Antibody variants against a Eubacteriales Fe-S oxidoreductase

Target, an Fe-S oxidoreductase from Eubacteriales: MEPNLEKMMTMNINITQKAMNFLQKAKKNKLYIKRVVVTQCCIPLSTPPAVRKGSPRKLENFYEFNVEGITVYYDRDLIRKSELTIDTQKQGFSERLMISDWIIRY

Starting antibody Fv, numbered sequentially along each chain: VH: QVQLVQSGAEVKKPGSSVKVSCKASGYTLDNPNAHWVRQAPGQGLEWMGIINITNGLTYYNQRFKGRVTITADESTSTAYMELSSLRSEDTAVYYCAREPDVDEYLAYWGQGTLVTVSS VL: DIVMTQTPLSLSVTPGQPASISCRSSQSLVDEDGDTQLHWYLQKPGQSPQLLIYKASDRASGVPDRFSGSGSGTDFTLKISRVEAEDVGVYYCMQSLEVPWTFGQGTKLEIK

In silico complex, binder last:
Amino acid sequence: MEPNLEKMMTMNINITQKAMNFLQKAKKNKLYIKRVVVTQCCIPLSTPPAVRKGSPRKLENFYEFNVEGITVYYDRDLIRKSELTIDTQKQGFSERLMISDWIIRY
Amino acid sequence: QVQLVQSGAEVKKPGSSVKVSCKASGYTLDNPNAHWVRQAPGQGLEWMGIINITNGLTYYNQRFKGRVTITADESTSTAYMELSSLRSEDTAVYYCAREPDVDEYLAYWGQGTLVTVSS
Amino acid sequence: DIVMTQTPLSLSVTPGQPASISCRSSQSLVDEDGDTQLHWYLQKPGQSPQLLIYKASDRASGVPDRFSGSGSGTDFTLKISRVEAEDVGVYYCMQSLEVPWTFGQGTKLEIK
Repeated sequence: MEPNLEKMMTMNINITQKAMNFLQKAKKNKLYIKRVVVTQCCIPLSTPPAVRKGSPRKLENFYEFNVEGITVYYDRDLIRKSELTIDTQKQGFSERLMISDWIIRY
Repeated sequence: QVQLVQSGAEVKKPGSSVKVSCKASGYTLDNPNAHWVRQAPGQGLEWMGIINITNGLTYYNQRFKGRVTITADESTSTAYMELSSLRSEDTAVYYCAREPDVDEYLAYWGQGTLVTVSS
Repeated sequence: DIVMTQTPLSLSVTPGQPASISCRSSQSLVDEDGDTQLHWYLQKPGQSPQLLIYKASDRASGVPDRFSGSGSGTDFTLKISRVEAEDVGVYYCMQSLEVPWTFGQGTKLEIK
């Protein structure tokens, strides 16, 4: 009856200190994780979801978690994970939020 | 507070090169990006390029066709801009600028360095 | 390259009157996070540029609230509700969405 919802609600989301500092300096207390829409012929399953600062436009499409005072929205269309870690990385000249441990088992 | 201090004014002949320095002091910036912007007399601002001081990654405005080289010395928090094959139209004030710790805009500016190119 | 177009290029204003400066980009300046990468600078006579407004509408520290930024997508406006003598200089918009970063041509503000 409720197993899928409870499993999703027990998802362990970790935010590294580097990511916490990044959010604090950006004056944001919310982030969301959304699936990447690929319009070209690609294998999307191994592609990590995008992580963005702030709130998504349609909250109803996301699960909501609170992690150390940060609101985390997780796209309902993403594969369920028991654990994932939010970190930052430098992409070119910009620092971006990202998932550091996105691994898909088939 | 962040202070960006640039090297002094220079007078150069056509065909030579100039190297301008920019030292950050008085405050530590976590964002390693440094930019160069120039302004010819009576003209607008022109973005020249960017360096990540920590890893040396650069991007140059193609309008300079490889005449610009941006380098850095992380140990002294100093960025450098070198412009080669100088022409009279390169006469300008050259500014260094730095980003805030997060977000991408030019929050901190040096005092500017006048480079005059004349025969 | 993203082209930034400012209008007017010159503005003469009686003290205490409002001023408005327009900036238009050749493409949307909204990034992946939904932030607008449009910023306004003032260069006072004989000085380096200084930040006024970042991300279209946020005032930089120490900037009086008579300065406001608005707009979205490709059309942006800087407004000064009551111009003061210290506001004299050249105003620039700039985009930081992609390299090369580009400025508008500048708008010179003078007092009548």

All structures and binding outcomes described here were computed by a model, and none was measured.

(1) The first mutant carried heavy-chain p.Asn33Ile. In the starting design, the initial template, this CDR-H1 asparagine lay against target Phe93 and hydrogen-bonded to its backbone. The mutation was computed to be unfavorable. No reliable pose emerged, but an isoleucine side chain cannot form that hydrogen bond, which may explain the loss.

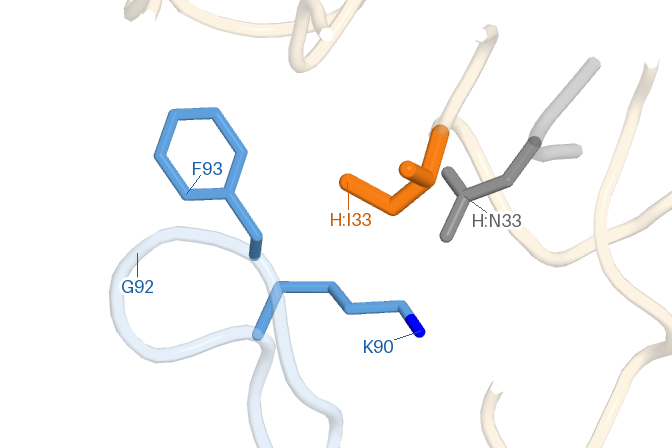
Heavy-chain p.Asn33Ile, with the old side chain in gray, the new one in orange, and target Lys90, Gly92 and Phe93 in blue. Dashes in these pictures mark polar contacts in a single prediction; the text counts only contacts that most of the models share.

(2) Heavy-chain p.Val102Met + light-chain p.Glu32Gln altered two loops. The CDR-H3 valine rested on target helix residues Phe22, Lys25 and Ala26, while the CDR-L1 glutamate held target Arg52 through a salt bridge, packing and a backbone hydrogen bond. The pair was computed to be strongly unfavorable and could not be placed with confidence. Crowding at the helix, loss of the charge, or both could have been responsible.

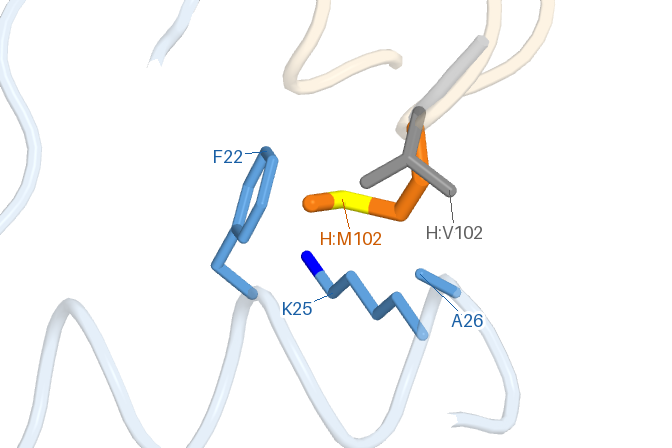
Heavy-chain p.Val102Met overlaid on the template pose, beside target Phe22, Lys25 and Ala26.

(3) Heavy-chain p.Asp101Gln replaced a CDR-H3 aspartate that leaned on target Lys25 and formed a salt bridge with it. The computed effect was neutral, and the template stayed. Glutamine still touched the lysine and now hydrogen-bonded to it, suggesting that an uncharged polar partner was enough here.

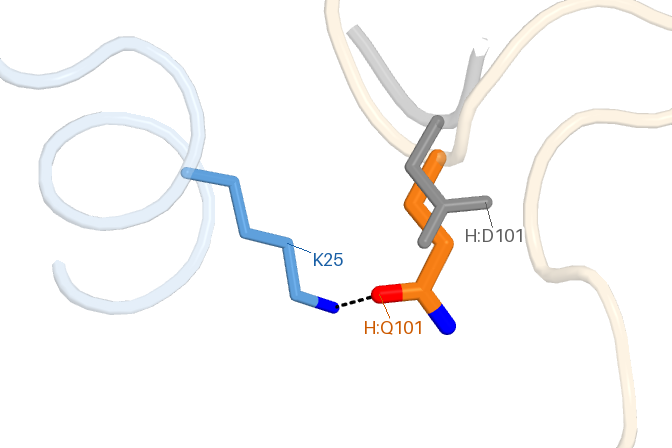
Heavy-chain p.Asp101Gln next to target Lys25.

(4) In CDR-H2, heavy-chain p.Tyr59Val shortened a side chain that touched target Phe93. This mutant was computed to be level with the template and was not kept. Valine also reached Phe93, and heavy-chain Asn52 gained a hydrogen bond to the backbone of target Gly92. The aromatic ring appeared dispensable.

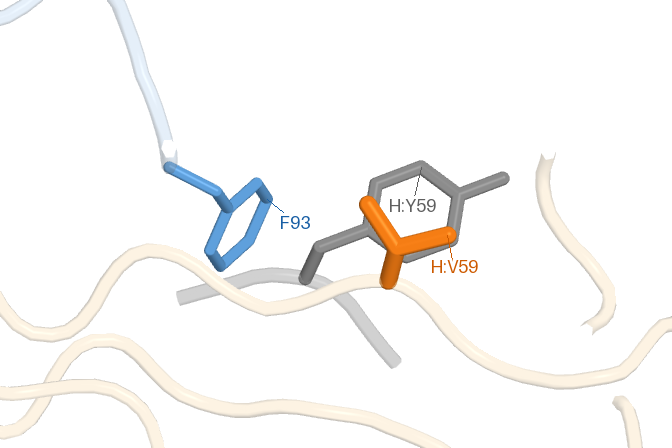
Heavy-chain p.Tyr59Val beside target Phe93.

(5) Heavy-chain p.Asn33Ser + p.Leu57Tyr changed two neighbors of target Phe93: the asparagine bonded to its backbone, and a CDR-H2 leucine lying against both it and target Gly92. The combination was computed to be highly unfavorable, with no dependable pose. Serine may have been too short for the bond, or tyrosine too bulky beside the loop, but their effects could not be separated.

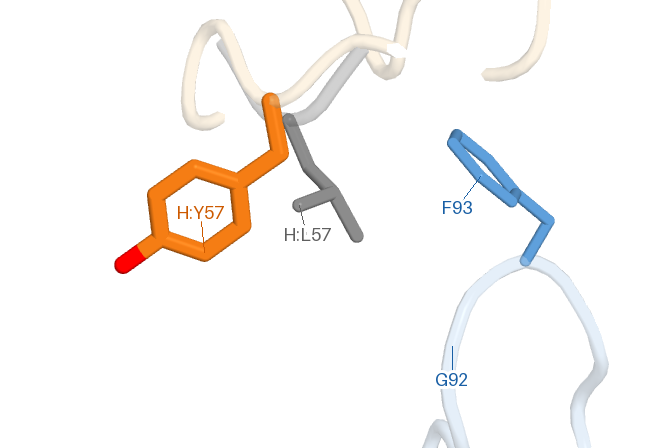
Heavy-chain p.Leu57Tyr superimposed on the template pose, with target Gly92 and Phe93.

(6) The next mutant combined heavy-chain p.Asp101Glu + light-chain p.Asp33Leu. The heavy-chain aspartate paired with target Lys25, and the light-chain one formed salt bridges with Arg52 and Lys53 on a target strand. Computation rated the mutant strongly unfavorable. Its binding geometry was uncertain. Because heavy-chain position 101 kept its charge and had tolerated glutamine, putting leucine beside two basic residues seemed the likelier cause, although neither mutation was tested alone.

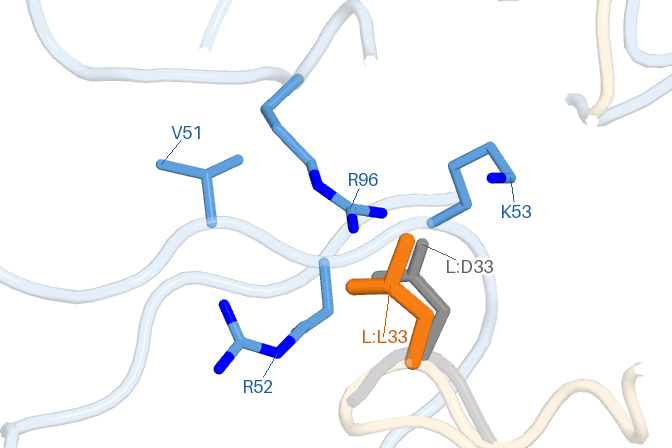
Light-chain p.Asp33Leu overlaid on the template pose, near target Arg52, Lys53 and Arg96.

(7) Heavy-chain p.Asn52Phe put an aromatic ring in place of a CDR-H2 asparagine that touched target Phe93. It was computed to be unfavorable by a wide margin. No trustworthy pose was obtained, though the space beside the target loop may simply have been too small or too polar for phenylalanine.

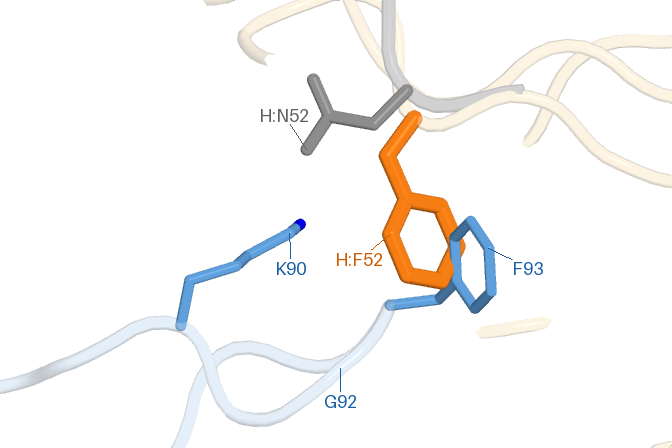
Heavy-chain p.Asn52Phe laid onto the template pose, with target Lys90, Gly92 and Phe93.

(8) Heavy-chain p.Asn52Asp gave that same neighbor of target Phe93 a negative charge with little change in shape. The mutation was computed to be favorable, and this mutant became the template. Aspartate retained the Phe93 contact and formed a salt bridge with target Lys90, which also gained a hydrogen bond with heavy-chain Asn33. The benefit probably came from pairing with the lysine without adding bulk.

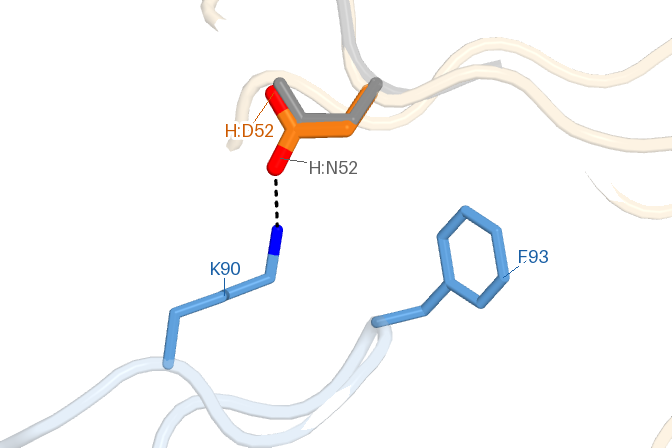
Heavy-chain p.Asn52Asp with target Lys90 and Phe93.

(9) Heavy-chain p.Asp52Leu + light-chain p.Glu32Trp exchanged two acids for hydrophobic residues. The aspartate had engaged target Lys90 and Phe93, and the glutamate target Arg52. Against the new template, the computed outcome was strongly unfavorable. The complex could not be modeled reliably. Neither replacement could form a salt bridge, a plausible reason, though each one's share remained unknown.

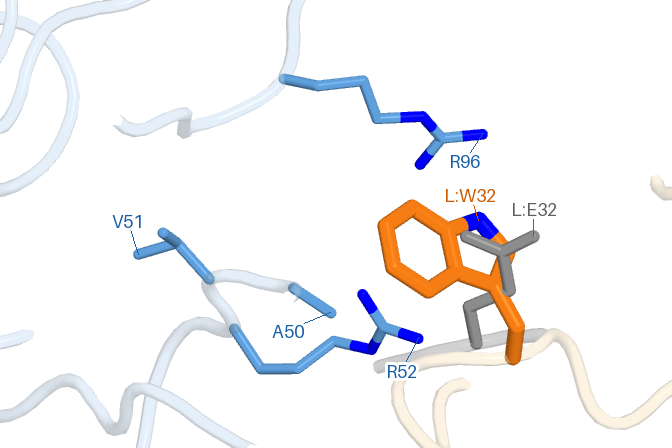
Light-chain p.Glu32Trp superimposed on the template pose, near target Val51, Arg52 and Arg96.

(10) Heavy-chain p.Asp103Glu + light-chain p.Asp35Glu lengthened two acids, in CDR-H3 and CDR-L1, that only grazed target Lys53. Together they were computed to be favorable, and both entered the template. Light-chain Glu35 formed salt bridges with target Lys28 and Lys53, whereas heavy-chain Glu103 made no lasting contact. The extra reach on the light chain was the likelier explanation, but no mutant isolated it.

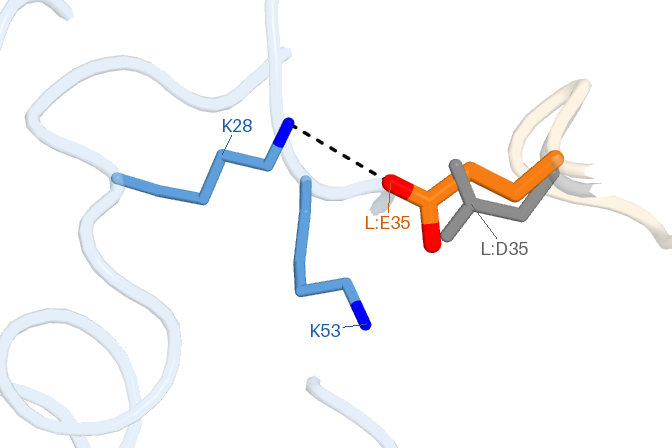
Light-chain p.Asp35Glu with target Lys28 and Lys53.

(11) Light-chain p.Val99Phe enlarged a CDR-L3 residue that had no consistent contact with the target. The change was computed to be neutral and was set aside. The new ring did reach target Phe93, but perhaps added little to a residue already surrounded by the heavy chain.

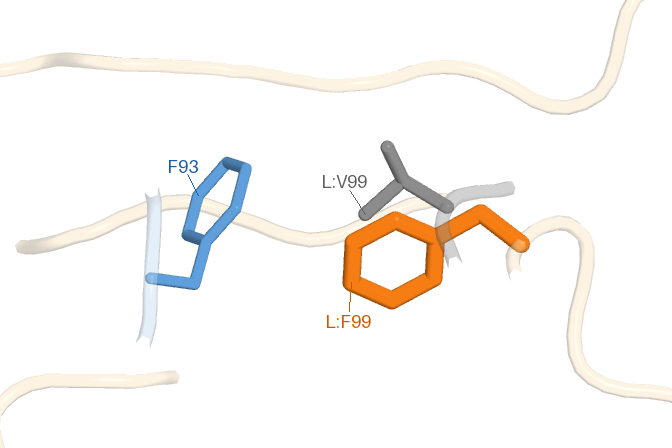
Light-chain p.Val99Phe beside target Phe93.

(12) Heavy-chain p.Asn33Trp + light-chain p.Glu32Tyr introduced two aromatic residues. The asparagine had hydrogen-bonded to target Lys90 and the Phe93 backbone, and the glutamate had paired with target Arg52. This mutant was computed to be highly unfavorable and lacked a convincing pose. Lost polar interactions or added bulk, at either site, could have accounted for it.

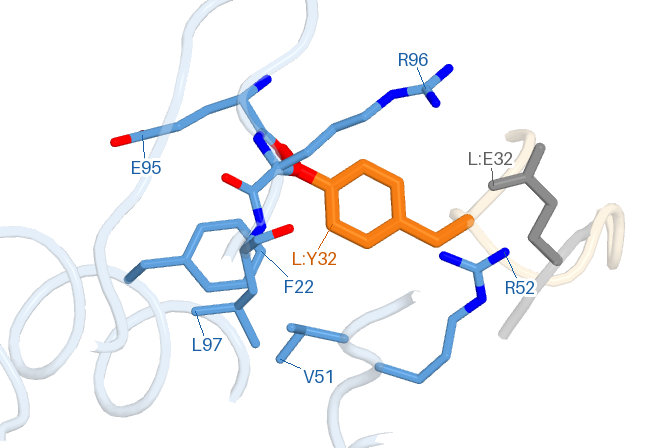
Light-chain p.Glu32Tyr near target Arg52, Glu95 and Arg96.

(13) Heavy-chain p.Asn33Phe changed only that asparagine, the partner of target Lys90 and Phe93. The computed result was unfavorable. Phenylalanine lay against Phe93 but made neither hydrogen bond. Heavy-chain Asp52 lost its Phe93 contact, although heavy-chain Thr54 picked up a hydrogen bond to Lys90. As with isoleucine, a hydrophobic side chain apparently could not stand in for the amide.

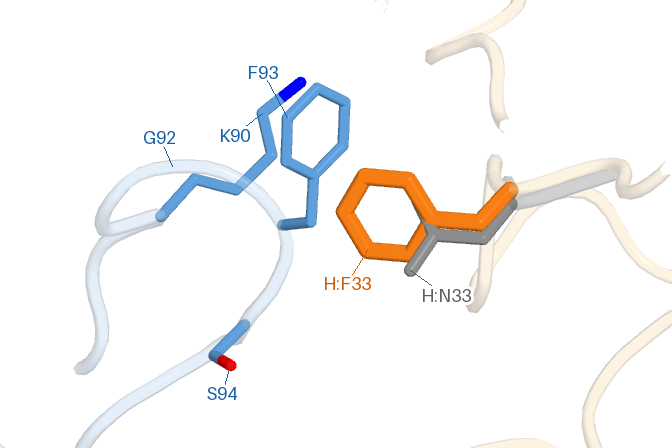
Heavy-chain p.Asn33Phe with target Lys90, Gly92, Phe93 and Ser94.

(14) Heavy-chain p.Glu104Asp + light-chain p.Val99Leu shortened a CDR-H3 glutamate that hydrogen-bonded to target Ser94 and enlarged the valine that lacked a stable contact. The pair was computed to make essentially no difference, so the template was retained. Aspartate only brushed Ser94, while leucine met target Phe93. A loss and a gain may have canceled, or neither mattered much.

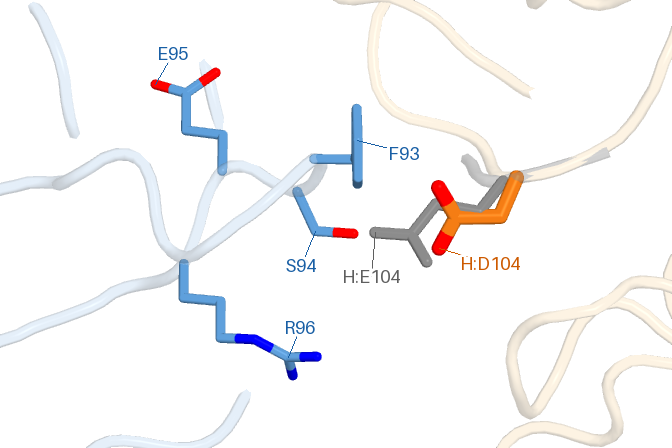
Heavy-chain p.Glu104Asp near target Phe93, Ser94, Glu95 and Arg96.

(15) Heavy-chain p.Glu99Gln removed the charge from a CDR-H3 residue with no persistent target contact. It was computed to be favorable and was carried forward. Glutamine made no such contact either, so the contacts did not explain the gain.

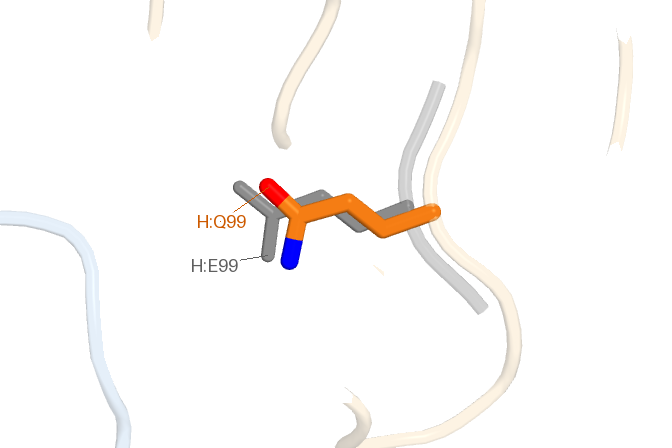
Heavy-chain p.Glu99Gln, with no target residue near enough to be drawn.

The best design carried heavy-chain p.Asn52Asp + p.Glu99Gln + p.Asp103Glu and light-chain p.Asp35Glu. It was computed to be far more favorable than the start, with moderate confidence in the predicted interface.

Its sequence: VH: QVQLVQSGAEVKKPGSSVKVSCKASGYTLDNPNAHWVRQAPGQGLEWMGIIDITNGLTYYNQRFKGRVTITADESTSTAYMELSSLRSEDTAVYYCARQPDVEEYLAYWGQGTLVTVSS VL: DIVMTQTPLSLSVTPGQPASISCRSSQSLVDEDGETQLHWYLQKPGQSPQLLIYKASDRASGVPDRFSGSGSGTDFTLKISRVEAEDVGVYYCMQSLEVPWTFGQGTKLEIK

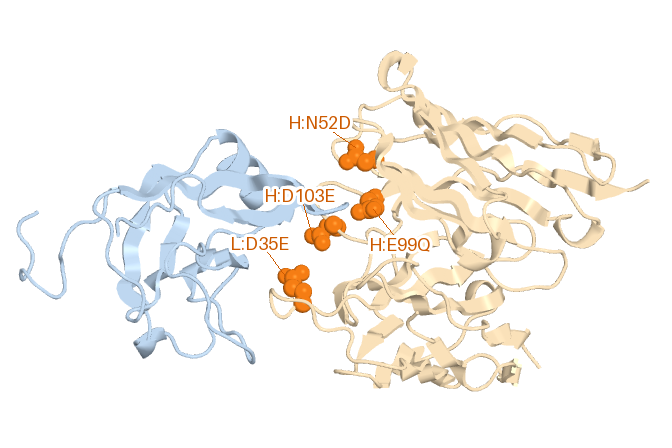
The whole final complex, with the target in pale blue, the antibody in pale orange and the side chains that differ from the start as orange spheres.

The predictions favored a binder that enclosed target Phe93 and offered acids to the target's basic residues. Heavy-chain Ile50, Leu57 and Tyr59 supplied hydrophobic surface around Phe93, with valine also tolerated at 59. Compact polar side chains were preferred beside them: heavy-chain Asn33 for the Phe93 backbone and Asp52 for target Lys90. Heavy-chain Glu104 hydrogen-bonded to target Ser94. At the target helix, heavy-chain Val102 provided a small hydrophobic contact and heavy-chain Asp30 paired with Lys25.

In the final model, light-chain Glu32, Asp33 and Glu35 formed salt bridges with target Arg52, Lys53 and Lys28, respectively. Negative charge was not preferred everywhere, since glutamine was equivalent at heavy-chain position 101 and better at 99.

The predictions argued against hydrophobic residues at heavy-chain positions 33 and 52, and showed no gain from extra packing at light-chain position 99. They also disfavored every mutant lacking the acid at light-chain position 32 or 33, or enlarging heavy-chain Leu57 or Val102, although those changes were only tested in pairs.